Target, an amidase from Actinocatenispora comari (possibly a single domain of it): MSVSYDLAVWEGDQPADGDAAQAAFERLAEAYLEFDGQGHAPRDRIRTYVEALVARHGDLADTASAPWAVGDLITEVHGPIVCLPITSAHAVAISADAARLASEMSLGCFDLQQGRTRSGIGKAGPTG

Starting design, a 63-residue minibinder: SKLEELLSKLDPRAQRGFLFFIKRQIRKMPKEEAEEILNDPDLFDEFVEFLYREFMEQRAEFQ

Backbone model:
């Protein structure tokens, strides 16, 4: 069985704190991620975000070295939200980069394993 | 139960995160495997213990 490190990113308000972020994630997950029927088409800003991540890190459909646990990352986007399935080997570095990009694009972000937001924290070293 | 024991070791946000983590893994597996695990208390306990260790290892990488 393969497990992943999950970082949730969505279109919408950036939450004020961790409790608000978890509440927002839970509402969106219930609406879009726990859906049993057809999913929802990706919205524009979250699609652009995922395309940027694929451009930076590759996609498993194209290279075995990509840091995502699924074959076509865009398939994880449902409506305004993606739950990024990062492989354990890449969890620290890729979650930090994904959270930084989400902040730069004014997207909501919640780290499911840490139970907190990830805005601005974990920036690259002094030159990054 | 094992799940209740493990949840009691986590703060409220981590509890909800761990429950979501379990649900995500169950949804990824074939339905027949999921039913086998969910219907056998010993298999379920082993599964949850495995997932707890993975969850905690991932969290520890950021501390």
């Amino acid at each position: 069985m393969s497990v992943s490190y999950d970082l949730a990113v969505w279109e919408g308000d950036q939450p004020a704190d961790g409790d608000a972020a978890q509440a927002a994630f839970e509402r969106l997950a219930e609406a879009y991620l726990e859906f049993d029927g057809q999913g929802h088409a990706p919205r524009d800003r979250i699609r652009t975000y995922v395309e940027a991540l694929v451009a930076r890190h590759g996609d498993l459909a194209d290279t075995a070295s990509a840091p995502w646990a699924v074959g076509d990352l865009i398939t994880e986007v449902h409506g305004p939200i993606v739950c990024l399935p990062i492989t354990s080997a890449h969890a620290v570095a890729i979650s930090a980069d994904a959270a930084r990009l989400a902040s730069e694009m004014s997207l909501g972000c919640f780290d499911l394993q840490q139970g907190r937001t990830r805005s601005g924290i974990g920036k690259a070293g002094p030159t990054g | 139960s094992k799940l209740e024991e493990l949840l009691s070791k986590l703060d409220p946000r981590a509890q909800r995160g761990f429950l979501f983590f379990i649900k995500r893994q169950i949804r990824k597996m074939p339905k027949e495997e999921a039913e086998e695990i969910l219907n056998d208390p010993d298999l379920f306990d082993e599964f949850v213990e495995f997932l707890y260790r993975e969850f905690m290892e991932q969290r520890a990488e950021f501390q």

The site combines target strand residues such as Ser4, Tyr5, Asp6 and Cys83, a helical face around Gln22 and Glu26, and the loop from Leu112 to Gly115. The binder meets it mainly with its second and fourth helices. All structures and binding outcomes here are computed rather than measured. Each variant makes substitutions in the running best, initially the starting design.

Lysine 28 to phenylalanine, against the starting design: a large predicted binding advantage to the variant. On the binder's second helix, the lysine only grazes target Val3 and Ser4, whereas the ring rests against Ser4, Val70 and Pro85, probably covering a nonpolar patch. Binder Gln25 also gains hydrogen bonds to target Ser4. This becomes the running best.

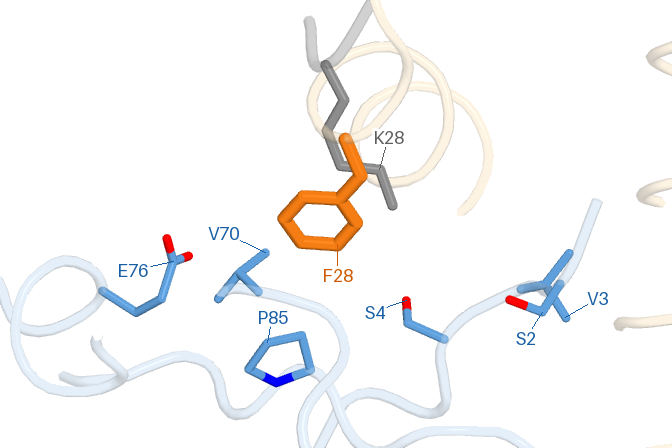
Lysine 28 to phenylalanine near target Ser4, Val70 and Pro85, with the old side chain gray, the new one orange and target residues blue. In every panel, a dashed line is a polar contact in that particular model; the text follows the consensus of the predictions, so the two can differ.

The proline 41 to lysine variant is predicted to bind about as well as the running best. Neither residue at this fourth-helix position keeps in contact with the target, which probably explains the indifference. Proline stays.

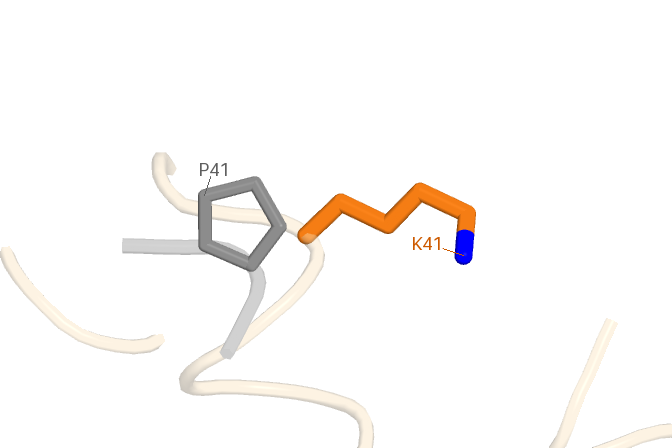
Proline 41 to lysine, with no target residue near enough to draw.

With arginine 16 to leucine, phenylalanine 28 to glutamate and glutamine 58 to serine, the modelled grip is much looser than before. Binder Leu16 gives up the salt bridge to target Glu26. Binder Glu28 trades the ring's contacts for a negative charge near target Glu76, and binder Ser58 loses the hydrogen bond to the target's Ser4 backbone. Any could contribute, and none is kept.

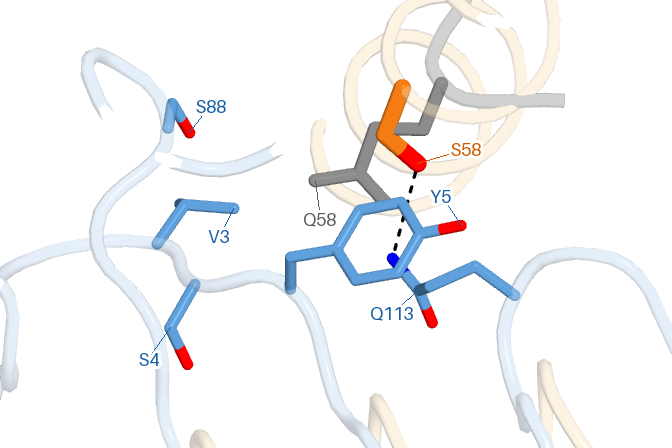
Glutamine 58 to serine near target Ser4, Tyr5 and Gln113.

In the computational screen, combining arginine 13 to leucine, phenylalanine 20 to histidine and phenylalanine 50 to tryptophan is predicted to weaken binding greatly. Binder Leu13 cannot reproduce arginine's salt bridge to target Asp19 or its hydrogen bond to the Gly115 backbone. The more polar binder His20 loses target Phe25, while binder Trp50 still touches target Met1 and Val3. The losses at 13 and 20 are plausible causes, but neither is isolated. The set is dropped.

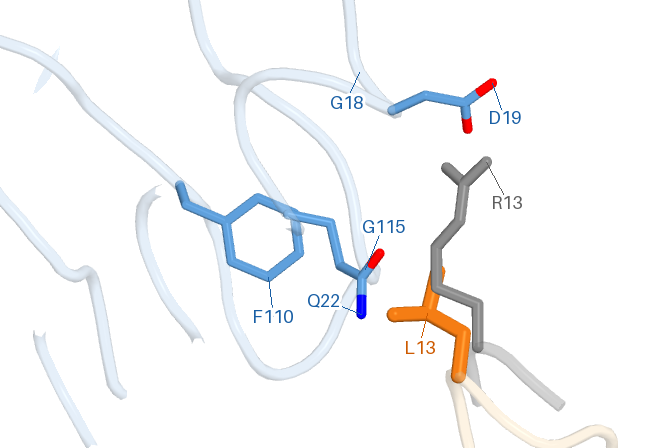
Arginine 13 to leucine near target Asp19, Gln22 and Gly115.

Phenylalanine 55 to glutamate is a predicted regression from the running best. The fourth-helix ring lies against target Gln113, which glutamate hardly reaches, and binder Gln58 loses a hydrogen bond to the same residue. A broad nonpolar face seems to suit this loop better than a charge, so phenylalanine stays.

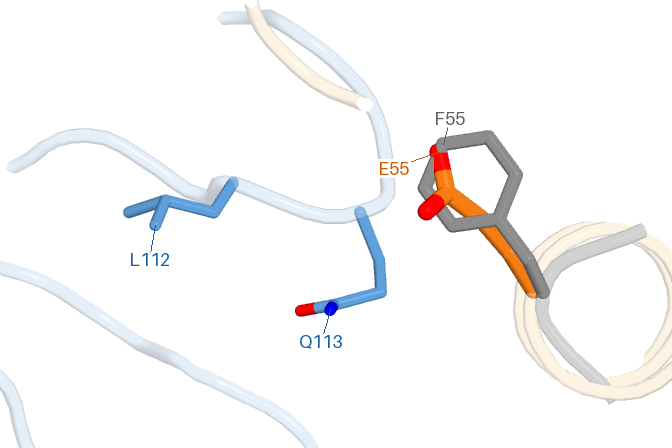
Phenylalanine 55 to glutamate beside target Leu112 and Gln113.

Phenylalanine 20 to valine, phenylalanine 21 to methionine and phenylalanine 62 to tryptophan, against the running best: a large predicted advantage to the running best. The original rings touch target Phe25, Cys83 and Leu112 (from position 20), Val3 (from 21), and Tyr5, Val92 and Gln114 (from 62). The variant cannot be placed reliably on the target, so contacts cannot apportion the loss. It is discarded.

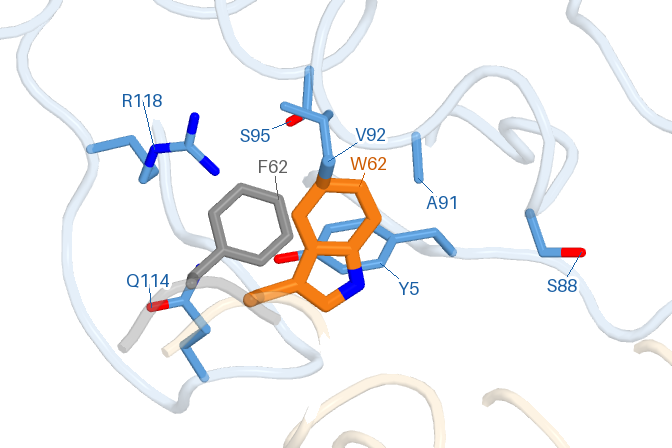
Phenylalanine 62 to tryptophan near target Tyr5, Val92 and Gln114.

The glutamine 25 to histidine variant is expected to bind less avidly than the running best. Both second-helix residues touch target Val3 and hydrogen-bond to the Ser4 backbone, but only glutamine also bonds to the serine side chain. Its flexible amide may fit that geometry better than a rigid ring, and it is retained.

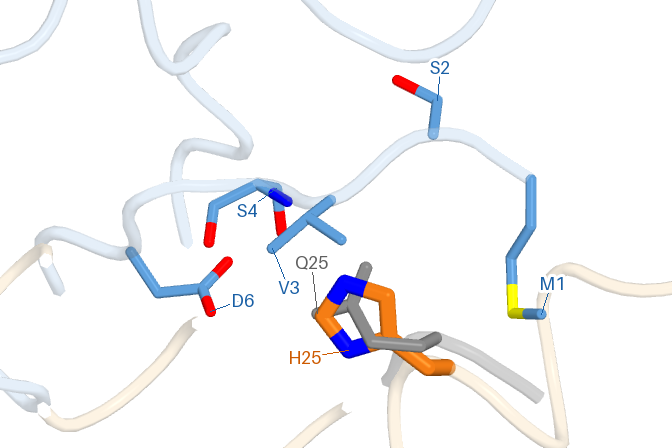
Glutamine 25 to histidine near target Val3 and Ser4.

With phenylalanine 28 to valine, the predicted grip is looser than before. Valine loses the ring's contacts with target Ser4, Val70 and Pro85. Being hydrophobic is apparently not enough without the reach to meet this patch, so phenylalanine remains.

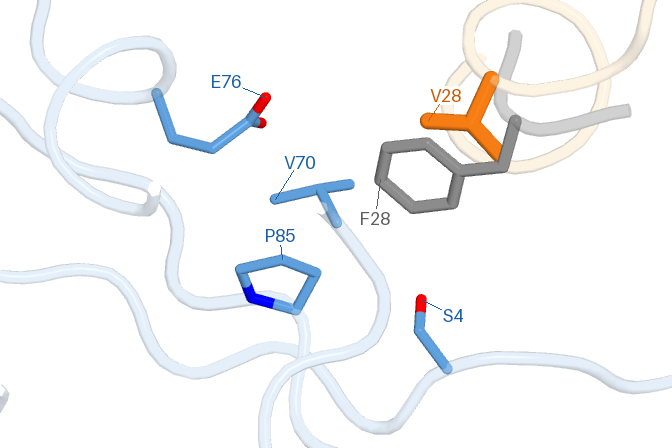
Phenylalanine 28 to valine near target Ser4, Val70 and Pro85.

Together, arginine 27 to proline, phenylalanine 28 to glutamine and phenylalanine 62 to glutamine are predicted to weaken binding. Binder position 27 has no lasting contact either way, though proline can strain a helix. Binder Gln28 hydrogen-bonds to target Ser4 but leaves Val70 and Pro85, and binder Gln62 bonds to target Ser95 but leaves Val92. Binder Lys23 also loses its salt bridge to target Glu34. The new polar contacts seem not to repay these combined costs, and the set is dropped.

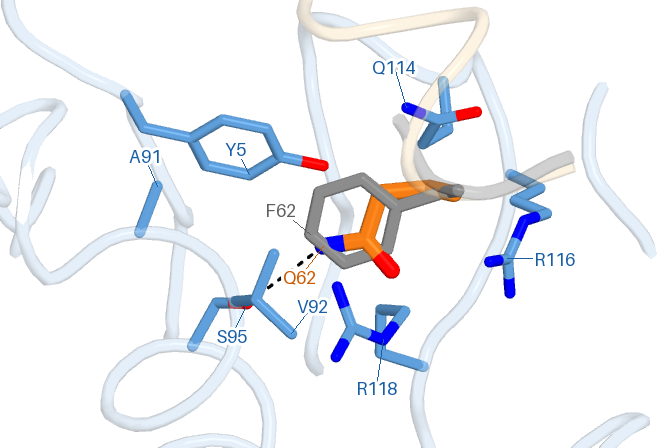
Phenylalanine 62 to glutamine near target Tyr5, Val92, Ser95 and Gln114.

Arginine 24 to lysine is a large predicted regression from the running best. From the second helix, arginine forms salt bridges with target Asp6 and Glu76 and a hydrogen bond to the Cys83 backbone. With lysine, the binder's placement becomes uncertain. The charge is unchanged, suggesting that the guanidinium group's reach and ability to bond in several directions matter. Arginine stays.

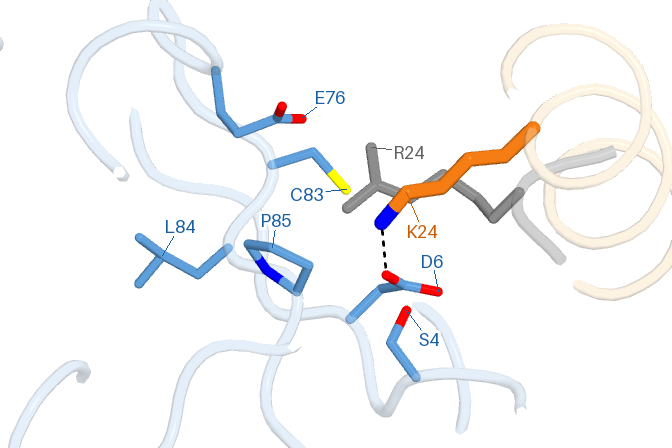
Arginine 24 to lysine near target Asp6, Glu76 and Cys83.

Phenylalanine 21 to isoleucine, against the running best: a predicted advantage to the running best. This second-helix position exchanges target Val3 for Leu112 and Gln113, while binder Gln25 and Gln58 both lose their hydrogen bonds to the target's Ser4 backbone. A ring may help seat the binder against that strand, and phenylalanine is kept.

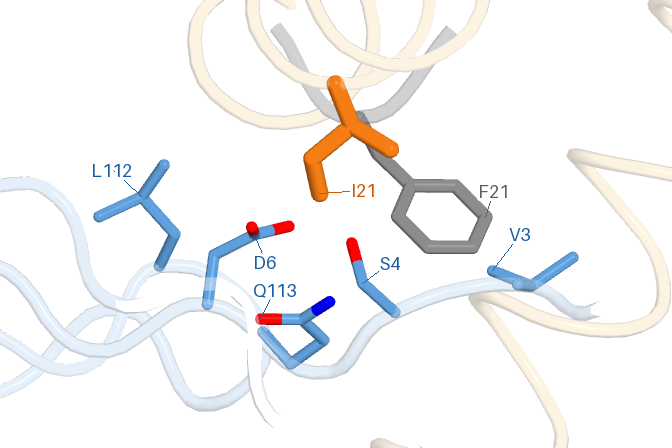
Phenylalanine 21 to isoleucine near target Val3, Leu112 and Gln113.

The variant with arginine 16 to lysine, glutamate 61 to methionine and phenylalanine 62 to methionine is predicted to bind more avidly than the running best. Binder Lys16 keeps the salt bridge to target Glu26 but loses a hydrogen bond to Gln22. Near the binder's C-terminus, Met61 settles against target Val92, which glutamate only brushed, and Met62 adds target Ala91 to the ring's contacts. Flexible nonpolar chains may suit this surface, though no substitution can be credited individually. All three enter the running best.

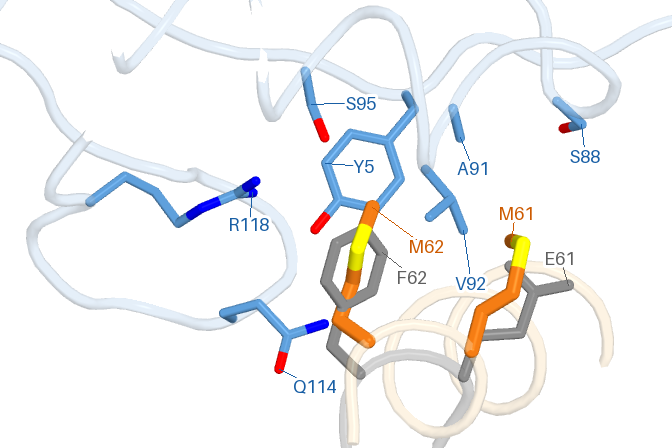
Glutamate 61 to methionine and phenylalanine 62 to methionine near target Tyr5, Ala91 and Val92.

With proline 12 to aspartate, glutamine 58 to arginine and methionine 62 to glutamine, the modelled grip is far looser than before. Binder position 12 stays clear of the target, and binder Arg58 keeps most of glutamine's contacts but loses a backbone hydrogen bond with target Gln114. Binder Gln62 abandons target Tyr5, Ala91, Val92 and Gln114 for a hydrogen bond to Arg116. This variant cannot separate the effects, and it is discarded.

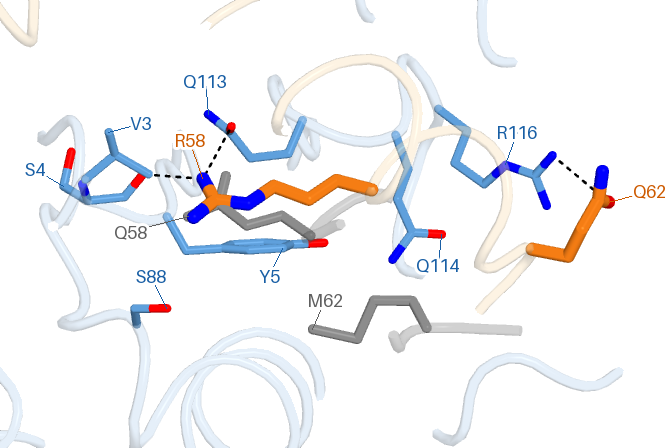
Glutamine 58 to arginine and methionine 62 to glutamine near target Tyr5, Gln113, Gln114 and Arg116.

Arginine 59 to lysine is predicted to leave binding essentially unchanged. Lysine loses the fourth-helix arginine's side-chain contacts with target Gln113 and Gln114, while the binder's backbone hydrogen bond to Gln114 survives. The side-chain contacts appear to add little, and arginine stays.

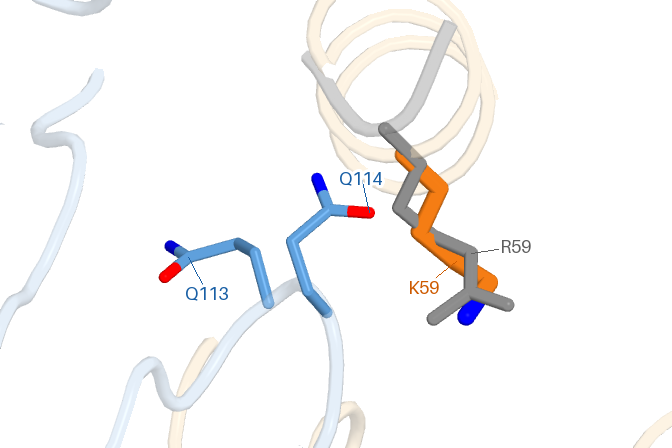
Arginine 59 to lysine beside target Gln113 and Gln114.

Glutamine 58 to arginine, now alone, is a large predicted regression from the running best. Arginine gains hydrogen bonds to target Ser88 and the Val3 backbone but loses those to Gln113 and Gln114. Binder Arg59 also loses its bond to target Gln114. Glutamine seems the right length to bridge strand and loop, and it stays. This substitution could by itself account for the loss in the earlier variant containing it.

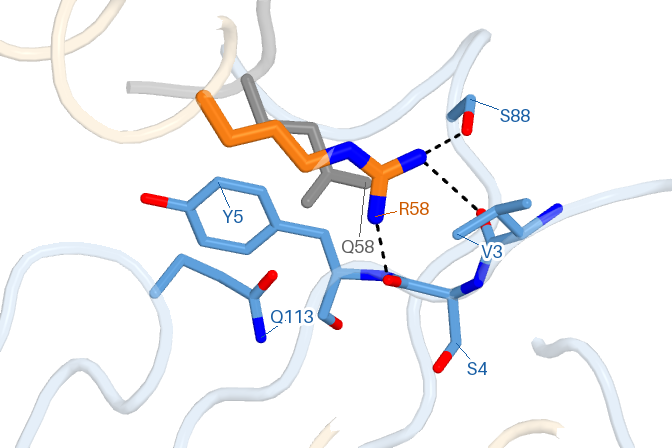
Glutamine 58 to arginine near target Val3, Ser4, Ser88 and Gln113.

Phenylalanine 21 to tryptophan, against the running best: a predicted tie. The larger ring keeps target Val3, adds Asp6 and Gln113, and hydrogen-bonds to the Ser4 backbone. The contacts do not explain why this brings no gain, although the result fits a preference for a ring here. Phenylalanine remains.

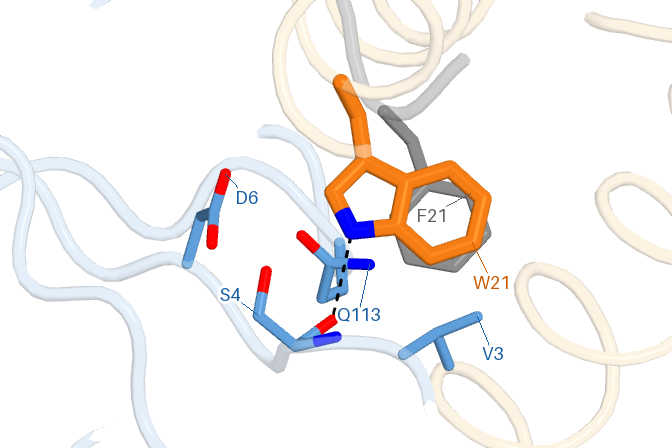
Phenylalanine 21 to tryptophan near target Val3, Ser4, Asp6 and Gln113.

The phenylalanine 20 to tryptophan variant is predicted to bind more avidly than the running best. On the second helix, tryptophan keeps target Phe25 and Leu112, gives up Cys83, and extends to Ala29 and Glu34. The broader ring probably covers this largely nonpolar surface better, even though binder Arg24 loses its salt bridge to target Glu76. The substitution is carried forward.

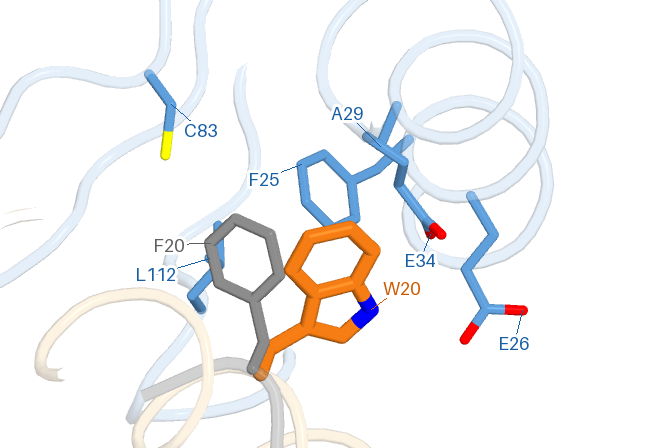
Phenylalanine 20 to tryptophan near target Phe25, Ala29, Glu34 and Leu112.

The best design overall carries Lys16, Trp20, Phe28, Met61 and Met62. Its modelled interface is confident, and it is predicted to bind far better than the starting design.

Final sequence: SKLEELLSKLDPRAQKGFLWFIKRQIRFMPKEEAEEILNDPDLFDEFVEFLYREFMEQRAMMQ

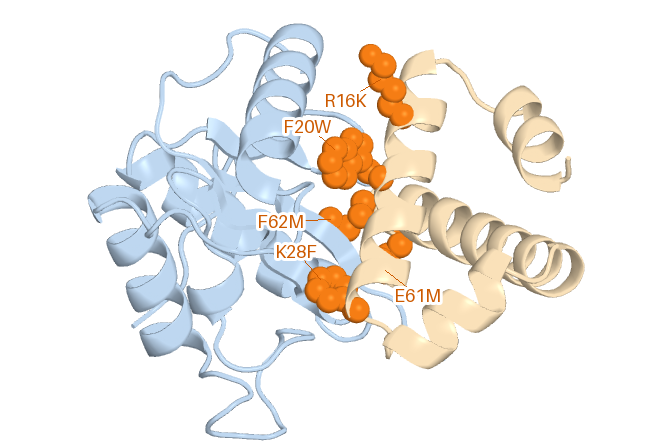
The final complex, with the target pale blue, the binder pale orange and side chains that differ from the start as orange spheres.

For this target, the predictions favor large aromatic residues on the binder's second helix: tryptophan at 20 against target Phe25 and Leu112, a ring at 21 beside target Val3, and phenylalanine at 28 over target Val70 and Pro85. On the fourth helix, they favor phenylalanine at 55 against target Gln113. The favored polar residues are specific: binder Arg24 for target Asp6 and the Cys83 backbone, binder Gln25 for target Ser4, and binder Gln58 between target Ser4 and Gln113.

With less certainty, since these positions change only in combinations, the predictions favor positive charges at binder 13 and 16, facing target Asp19 and Glu26, and methionines at binder 61 and 62 near target Val92. Binder positions 41 and 59 tolerate lysine. The predictions argue against a small or charged residue at binder position 28, isoleucine at 21, histidine at 25 and glutamate at 55, and most strongly against lysine at 24 and arginine at 58.